The target is a DUF2493 domain-containing protein.

Target sequence: MRILICAGRHYADTKKSRQVLDAYHRLRPVQVLIHGGNQFLGSDIEEWAREIGIDVVRYPPNWQRHGKQAERQRNHFMLTDSHPDVVIALPGGDDTSELVCQARASGISVLTVEN

Starting minibinder sequence: STAEEVEAELRRYHPSFLGVLREVVREKGEGLSVREYAREIERRLREDPSESVRAQARQFLHYFRN

Every structure and outcome here comes from comparing computer predictions, and none has been measured.

## Trial 1: E51W, R58T and H62Y

Binder E51 forms a salt bridge with target R2 and rests against V32 and V57, near the like-charged D55. Binder R58 pairs with target D81, and binder H62 lies against target F77. What happens when E51W, R58T and H62Y replace all three along helix 4?

Computed binding goes down sharply, and the binder has no reliable placement on the target. Removing both charged partners is a plausible cause, though the edits cannot be separated. The starting design remains the current lead.

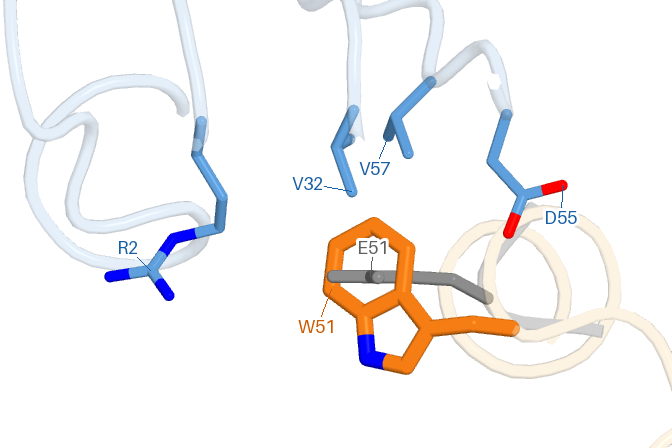
Binder edit E51W, with the old side chain in gray, the new one in orange, and target R2, V32, D55 and V57 in blue. These views use one predicted model apiece and draw its polar contacts as dashes; the text follows the consensus of the predictions, so the two can differ.

## Trial 2: S52G, R58V and H62N

Binder S52 grazes target V56 and V57, while binder R58 and H62 meet target D81 and F77. How do the smaller side chains of S52G, R58V and H62N fare?

The variant ranks far lower, with an uncertain pose. Valine cannot form a salt bridge, and glycine may loosen the helix.

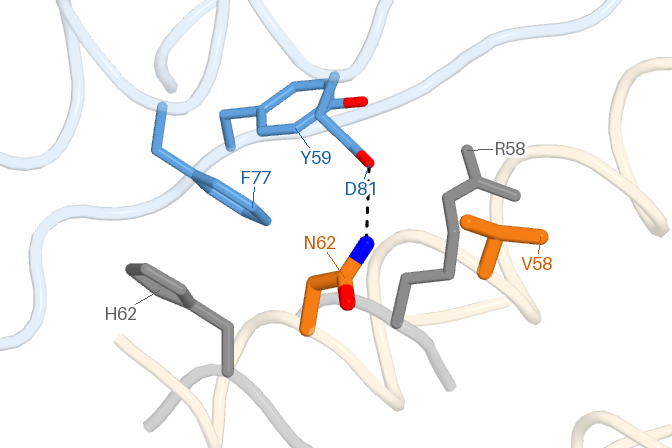
R58V and H62N beside target Y59, F77 and D81.

## Trial 3: A55G

Binder A55, also on helix 4, only brushes target V57 and Y59. Does removing its methyl group with A55G matter?

The edit is predicted to weaken binding, and no clear binding mode emerges. Alanine probably helps by steadying the helix while filling a small space.

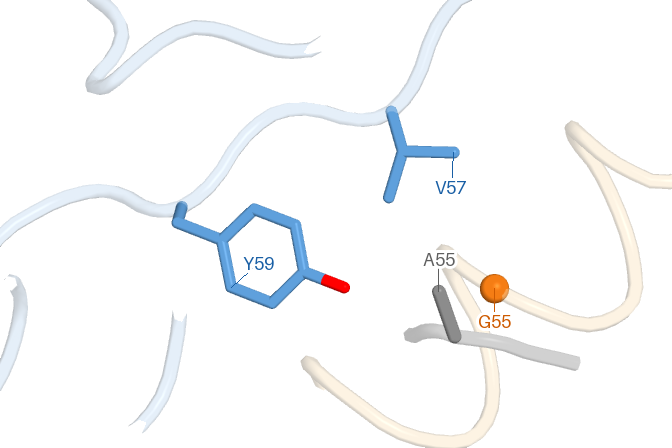
A55G next to target V57 and Y59.

## Trial 4: Y13L and Y63S

Binder Y13, on helix 1, has no consistent target contact. Binder Y63, on helix 4, hydrogen-bonds to the backbone of target P60, leans on target N62, R65 and H66, and bonds to R65 through its own backbone. What do Y13L and Y63S do?

Computed binding goes up, and both edits enter the current lead. Binder L13 and S63 lightly touch target N62, with S63 also grazing R65. Elsewhere, binder E9 gains a salt bridge with target R65, and binder R12 settles against target Q64. Shedding bulk may let helix 1 approach the target, though neither edit can be credited alone.

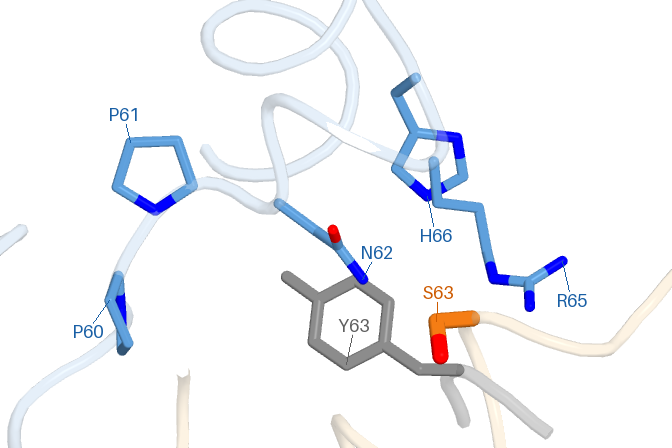
Y63S among target P60, P61, N62, R65 and H66.

## Trial 5: A55R, R58Y and F64V

Binder A55 now skims target V57, Y59 and D81, binder R58 pairs with D81, and binder F64, on helix 4, rests on target R65. Where do A55R, R58Y and F64V land?

Together they rank far worse than the current lead, without a dependable pose. An arginine at 55 apparently cannot make up for the one lost at 58, and it may be too large for its site.

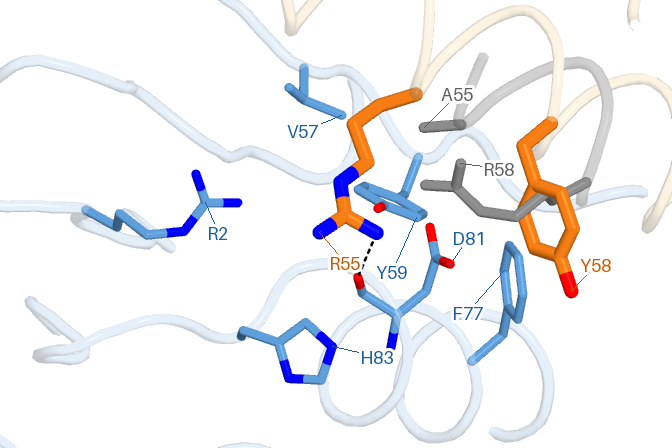
A55R and R58Y near target V57, Y59, F77 and D81.

## Trial 6: E51D, S52T and F64W

Binder E51 pairs with target R2, binder S52 brushes target V56 and V57, and binder F64 meets target R65. What comes of the chemically conservative E51D, S52T and F64W?

Predicted binding falls steeply, and the binder's position becomes unclear. Shape could be responsible: aspartate has less reach, threonine suits helices poorly, and tryptophan needs more room.

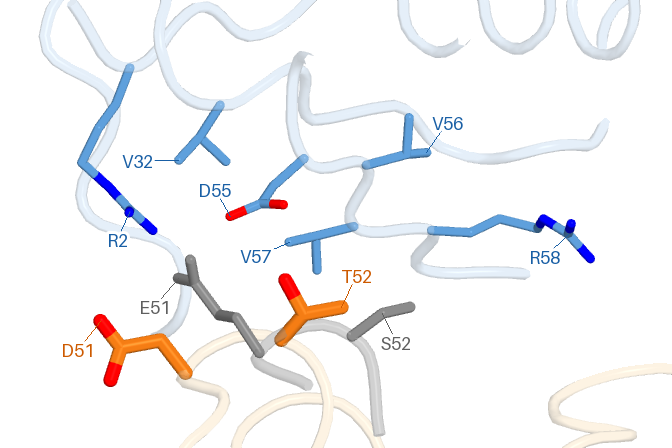
E51D and S52T with target R2, D55, V56 and V57.

## Trial 7: V34L

Binder V34 sits on helix 3 and makes no lasting contact with the target. What does one extra carbon, through V34L, change?

The design ranks far lower and loses its well-defined pose. The contacts do not explain this, although the binder's own packing might be disturbed.

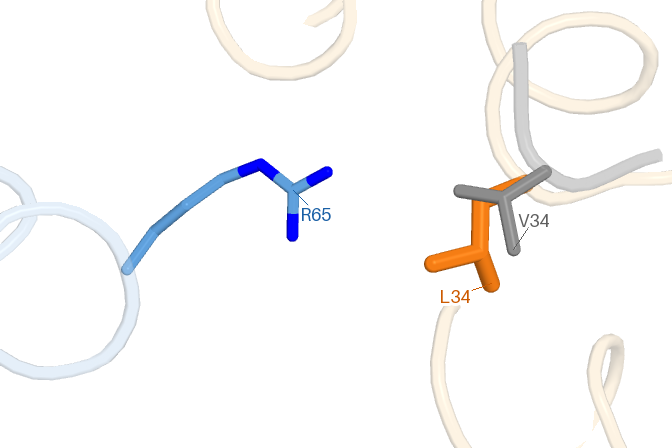
V34L shown with target R65.

## Trial 8: R58K and S63Y

Binder R58 bridges to target D81, and binder S63 grazes target N62 and R65. What if R58K keeps the positive charge while S63Y restores the tyrosine?

Computed binding goes down a long way, with no trustworthy placement. Lysine may not reproduce arginine's reach and broad hydrogen-bonding head, or tyrosine may crowd the newer helix 1 contacts.

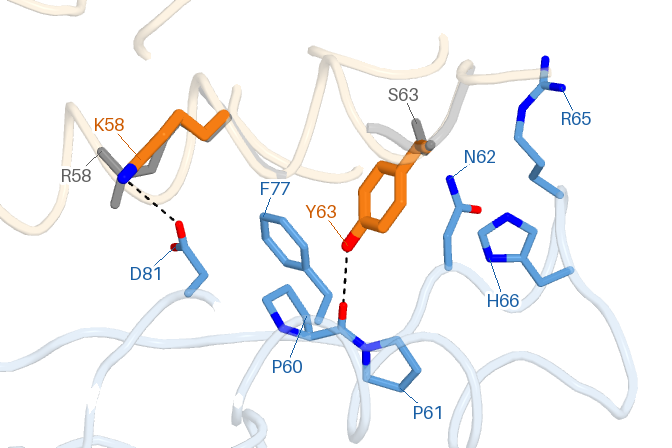
S63Y and R58K alongside target N62, R65, H66, F77 and D81.

## Trial 9: R58Y

Binder R58 both presses against target D81 and complements its charge. How does R58Y do on its own?

It is predicted to weaken binding greatly, leaving the pose unresolved. This single edit points to the salt bridge as an anchor, since tyrosine supplies bulk but no positive charge.

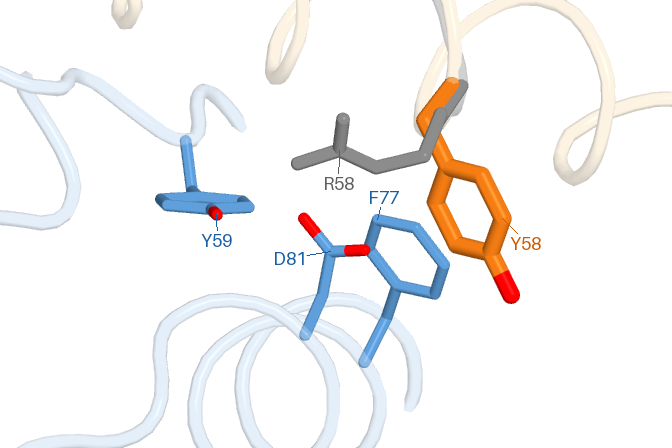
R58Y laid onto the earlier design's pose, with target Y59, F77 and D81.

## Trial 10: A55F

Binder A55 makes only glancing contact with target V57, Y59 and D81. What happens when A55F puts an aromatic ring there?

The variant ranks far worse and finds no convincing fit. Given that glycine also ranks lower, the site seems to have room for a methyl group and little more.

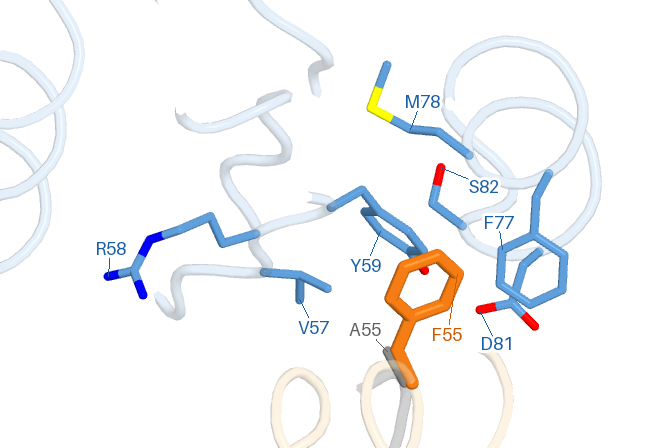
A55F laid onto the earlier design's pose, among target V57, Y59, F77, M78 and D81.

## Trial 11: R12N

Binder R12 lies along target Q64 and hydrogen-bonds to it. How does another polar side chain, from R12N, compare?

Computed binding goes down. Binder N12 keeps no regular contact with the target, probably because asparagine is too short to span the gap.

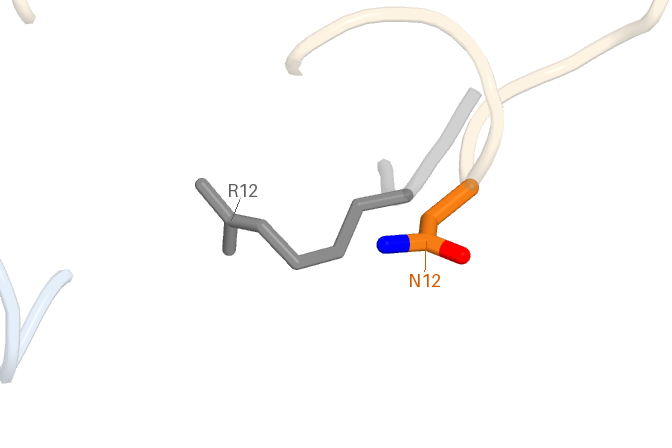
R12N, with the old binder laid onto the new pose.

## Trial 12: F64A

The ring of binder F64 lies against target R65. What follows when F64A trims it away?

The design ranks higher and becomes the current lead. Binder A64 scarcely reaches R65, and binder E51 no longer sits close to the like charge of target D55. A small, helix-friendly residue may let the binder seat more comfortably.

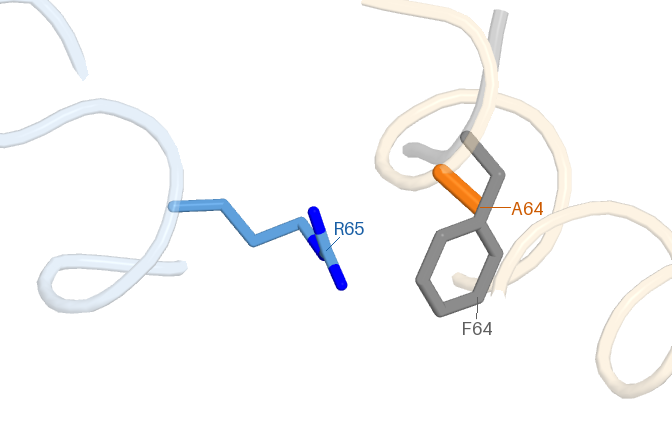
F64A beside target R65.

## Trial 13: E5Q, H14E and V34A

Binder E5, on helix 1, and V34 now graze target R65, while binder H14, in a loop, brushes target P60. What is the effect of E5Q, H14E and V34A?

Predicted binding drops heavily, and the pose is uncertain. Such faint contacts offer little explanation, although V34L has already suggested that position 34 is sensitive.

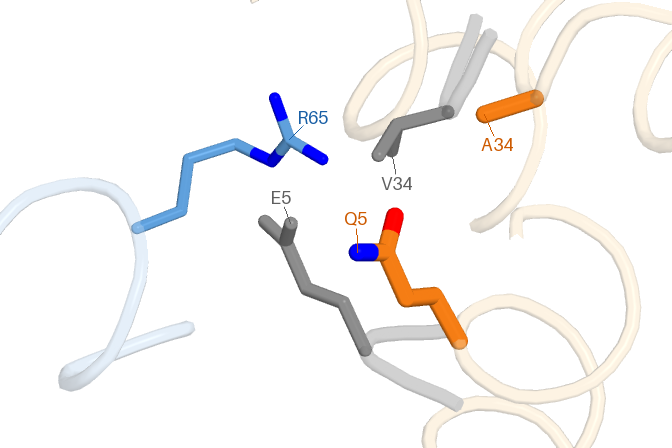
E5Q and V34A with target R65.

## Trial 14: A64Q

Binder A64 just touches target R65. What does the longer, polar side chain of A64Q bring?

It ranks lower than the current lead. Binder Q64 does hydrogen-bond to R65, and binder E51 and R58 gain packing, though E51 again nears target D55. Meanwhile, binder L13 and A55 lose their packing against target N62 and Y59, and binder Q59 loses its bond to the target's P60 backbone. The new bond seems to come at the cost of the wider fit.

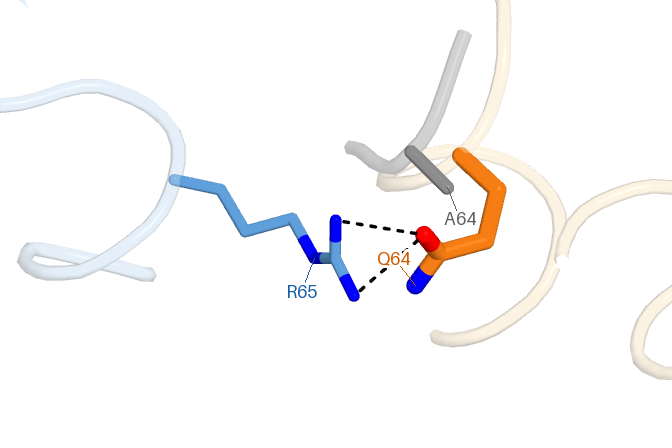
A64Q next to target R65.

## Trial 15: E5R, F17L and Q59F

Binder E5 skims target R65, and binder F17, on helix 2, has no stable target contact. Binder Q59, on helix 4, rests on target Y59 and F77 and bonds to the P60 backbone. How do E5R, F17L and Q59F fare together?

They are predicted to strengthen binding greatly, and all three join the current lead. Binder F59 nestles among target Y59, P60, R74 and F77, and binder H14 gains packing against P60, although binder E51 nears target D55. Neither R5 nor L17 on the binder holds a target contact. A ring filling this largely nonpolar patch is the likeliest explanation, but no variant isolates it.

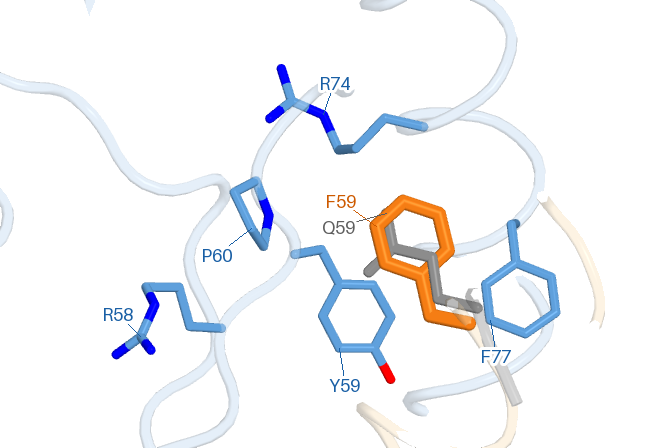
Q59F among target R58, Y59, P60, R74 and F77.

## Trial 16: E9F, R12E and A55V

Binder E9 hydrogen-bonds to target N62 and pairs with R65. Binder R12 bonds to target Q64, and binder A55 grazes target V57, Y59 and D81. What do E9F, R12E and A55V do?

Computed binding goes down sharply. Binder F9 and E12 merely brush target N62 and Q64, and binder S63 loses a hydrogen bond to target H66. Binder V55 sits more firmly against target V57 and Y59, but that apparently cannot offset the missing polar contacts.

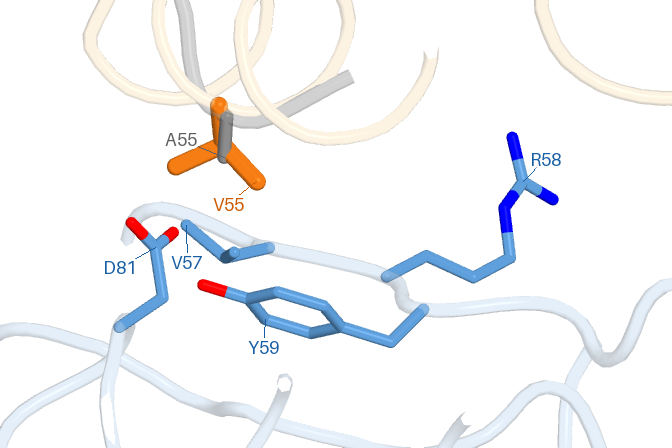
A55V near target V57, R58, Y59 and D81.

## Trial 17: L13Y, E51Y and Q56W

Binder L13 rests on target P60 and N62, binder E51 pairs with target R2, and binder Q56, on helix 4, lightly touches target R58. Where do the three aromatics of L13Y, E51Y and Q56W rank?

They rank far lower, with no reliable pose. Losing the charge that pairs with R2 could be responsible, as could crowding by any of the rings.

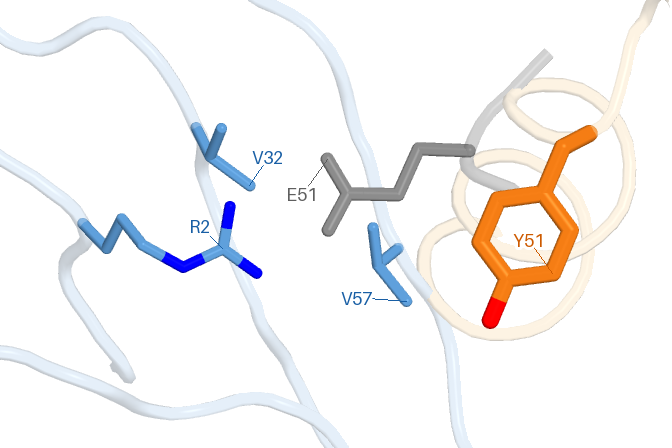
E51Y laid onto the earlier design's pose, with target R2, V32 and V57.

## Trial 18: E9R and R12L

Binder E9 and R12 tie helix 1 to the target's N62, R65 and Q64. What happens with E9R and R12L?

The pair is predicted to weaken binding substantially. Binder R9 puts a positive charge beside target R65, binder L12 hardly meets target Q64, and the bond from binder S63 to target H66 disappears. Repulsion probably adds to the cost of the lost hydrogen bonds.

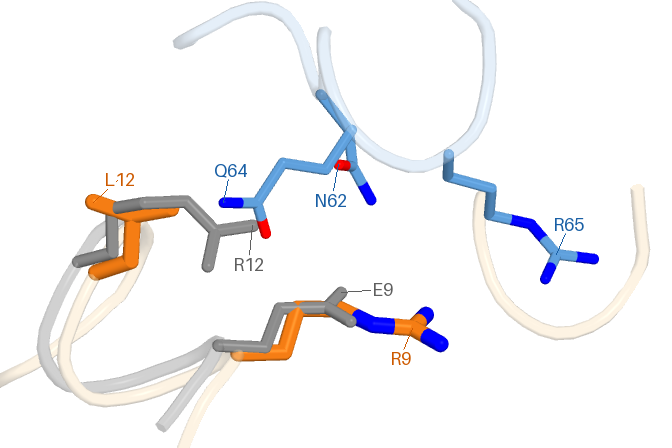
E9R and R12L beside target N62, Q64 and R65.

## Trial 19: E9Y

Binder E9 engages both N62 and R65 on the target. What does E9Y do alone?

The variant ranks far worse. Binder Y9 finds target W63 instead, while binder R12 and L13 lose packing and binder S63 loses its bond to target H66. Glutamate appears to hold this whole group of contacts in position.

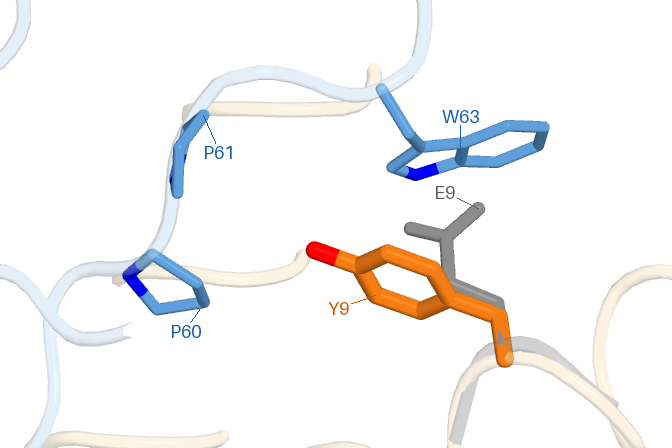
E9Y, with the old binder laid onto the new pose, near target P60, P61 and W63.

## What this target wants

The best design overall comes from trial 15 and carries E5R, Y13L, F17L, Q59F, Y63S and F64A. It ranks far higher than the start, and its interface is predicted with confidence.

Final sequence: STAERVEAELRRLHPSLLGVLREVVREKGEGLSVREYAREIERRLREDPSESVRAQARFFLHSARN

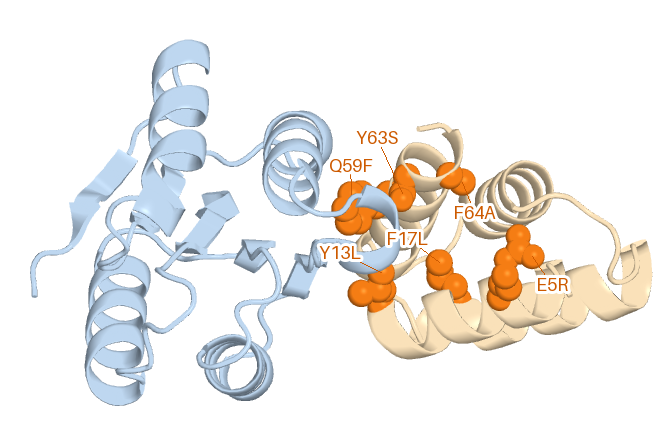
The whole final complex, with the target in pale blue, the binder in pale orange and side chains that differ from the start as orange spheres.

On binder helix 4, the predictions favor a nonpolar center supported by salt bridges. Binder F59 sits among target Y59, P60, R74 and F77, with binder H62 also covering F77. Arginine at binder 58 pairs with target D81, glutamate at binder 51 pairs with target R2, and binder S52 bonds to the target's V56 backbone.

On helix 1, they favor glutamate at 9 for target N62 and R65, and arginine at 12 for target Q64. Binder L13 and the neighboring loop residue H14 rest against target P60. Single edits support the choices at binder 9, 12 and 58, whereas the other contact residues are judged from combined edits and modelled contacts.

Elsewhere on the binder, the predictions favor small residues: alanine at 55 and 64, and serine at 63, which bonds to target H66. They argue against glycine or a large ring at 55, longer side chains at 64, replacing V34, and giving up the charges that pair with target R65 and D81.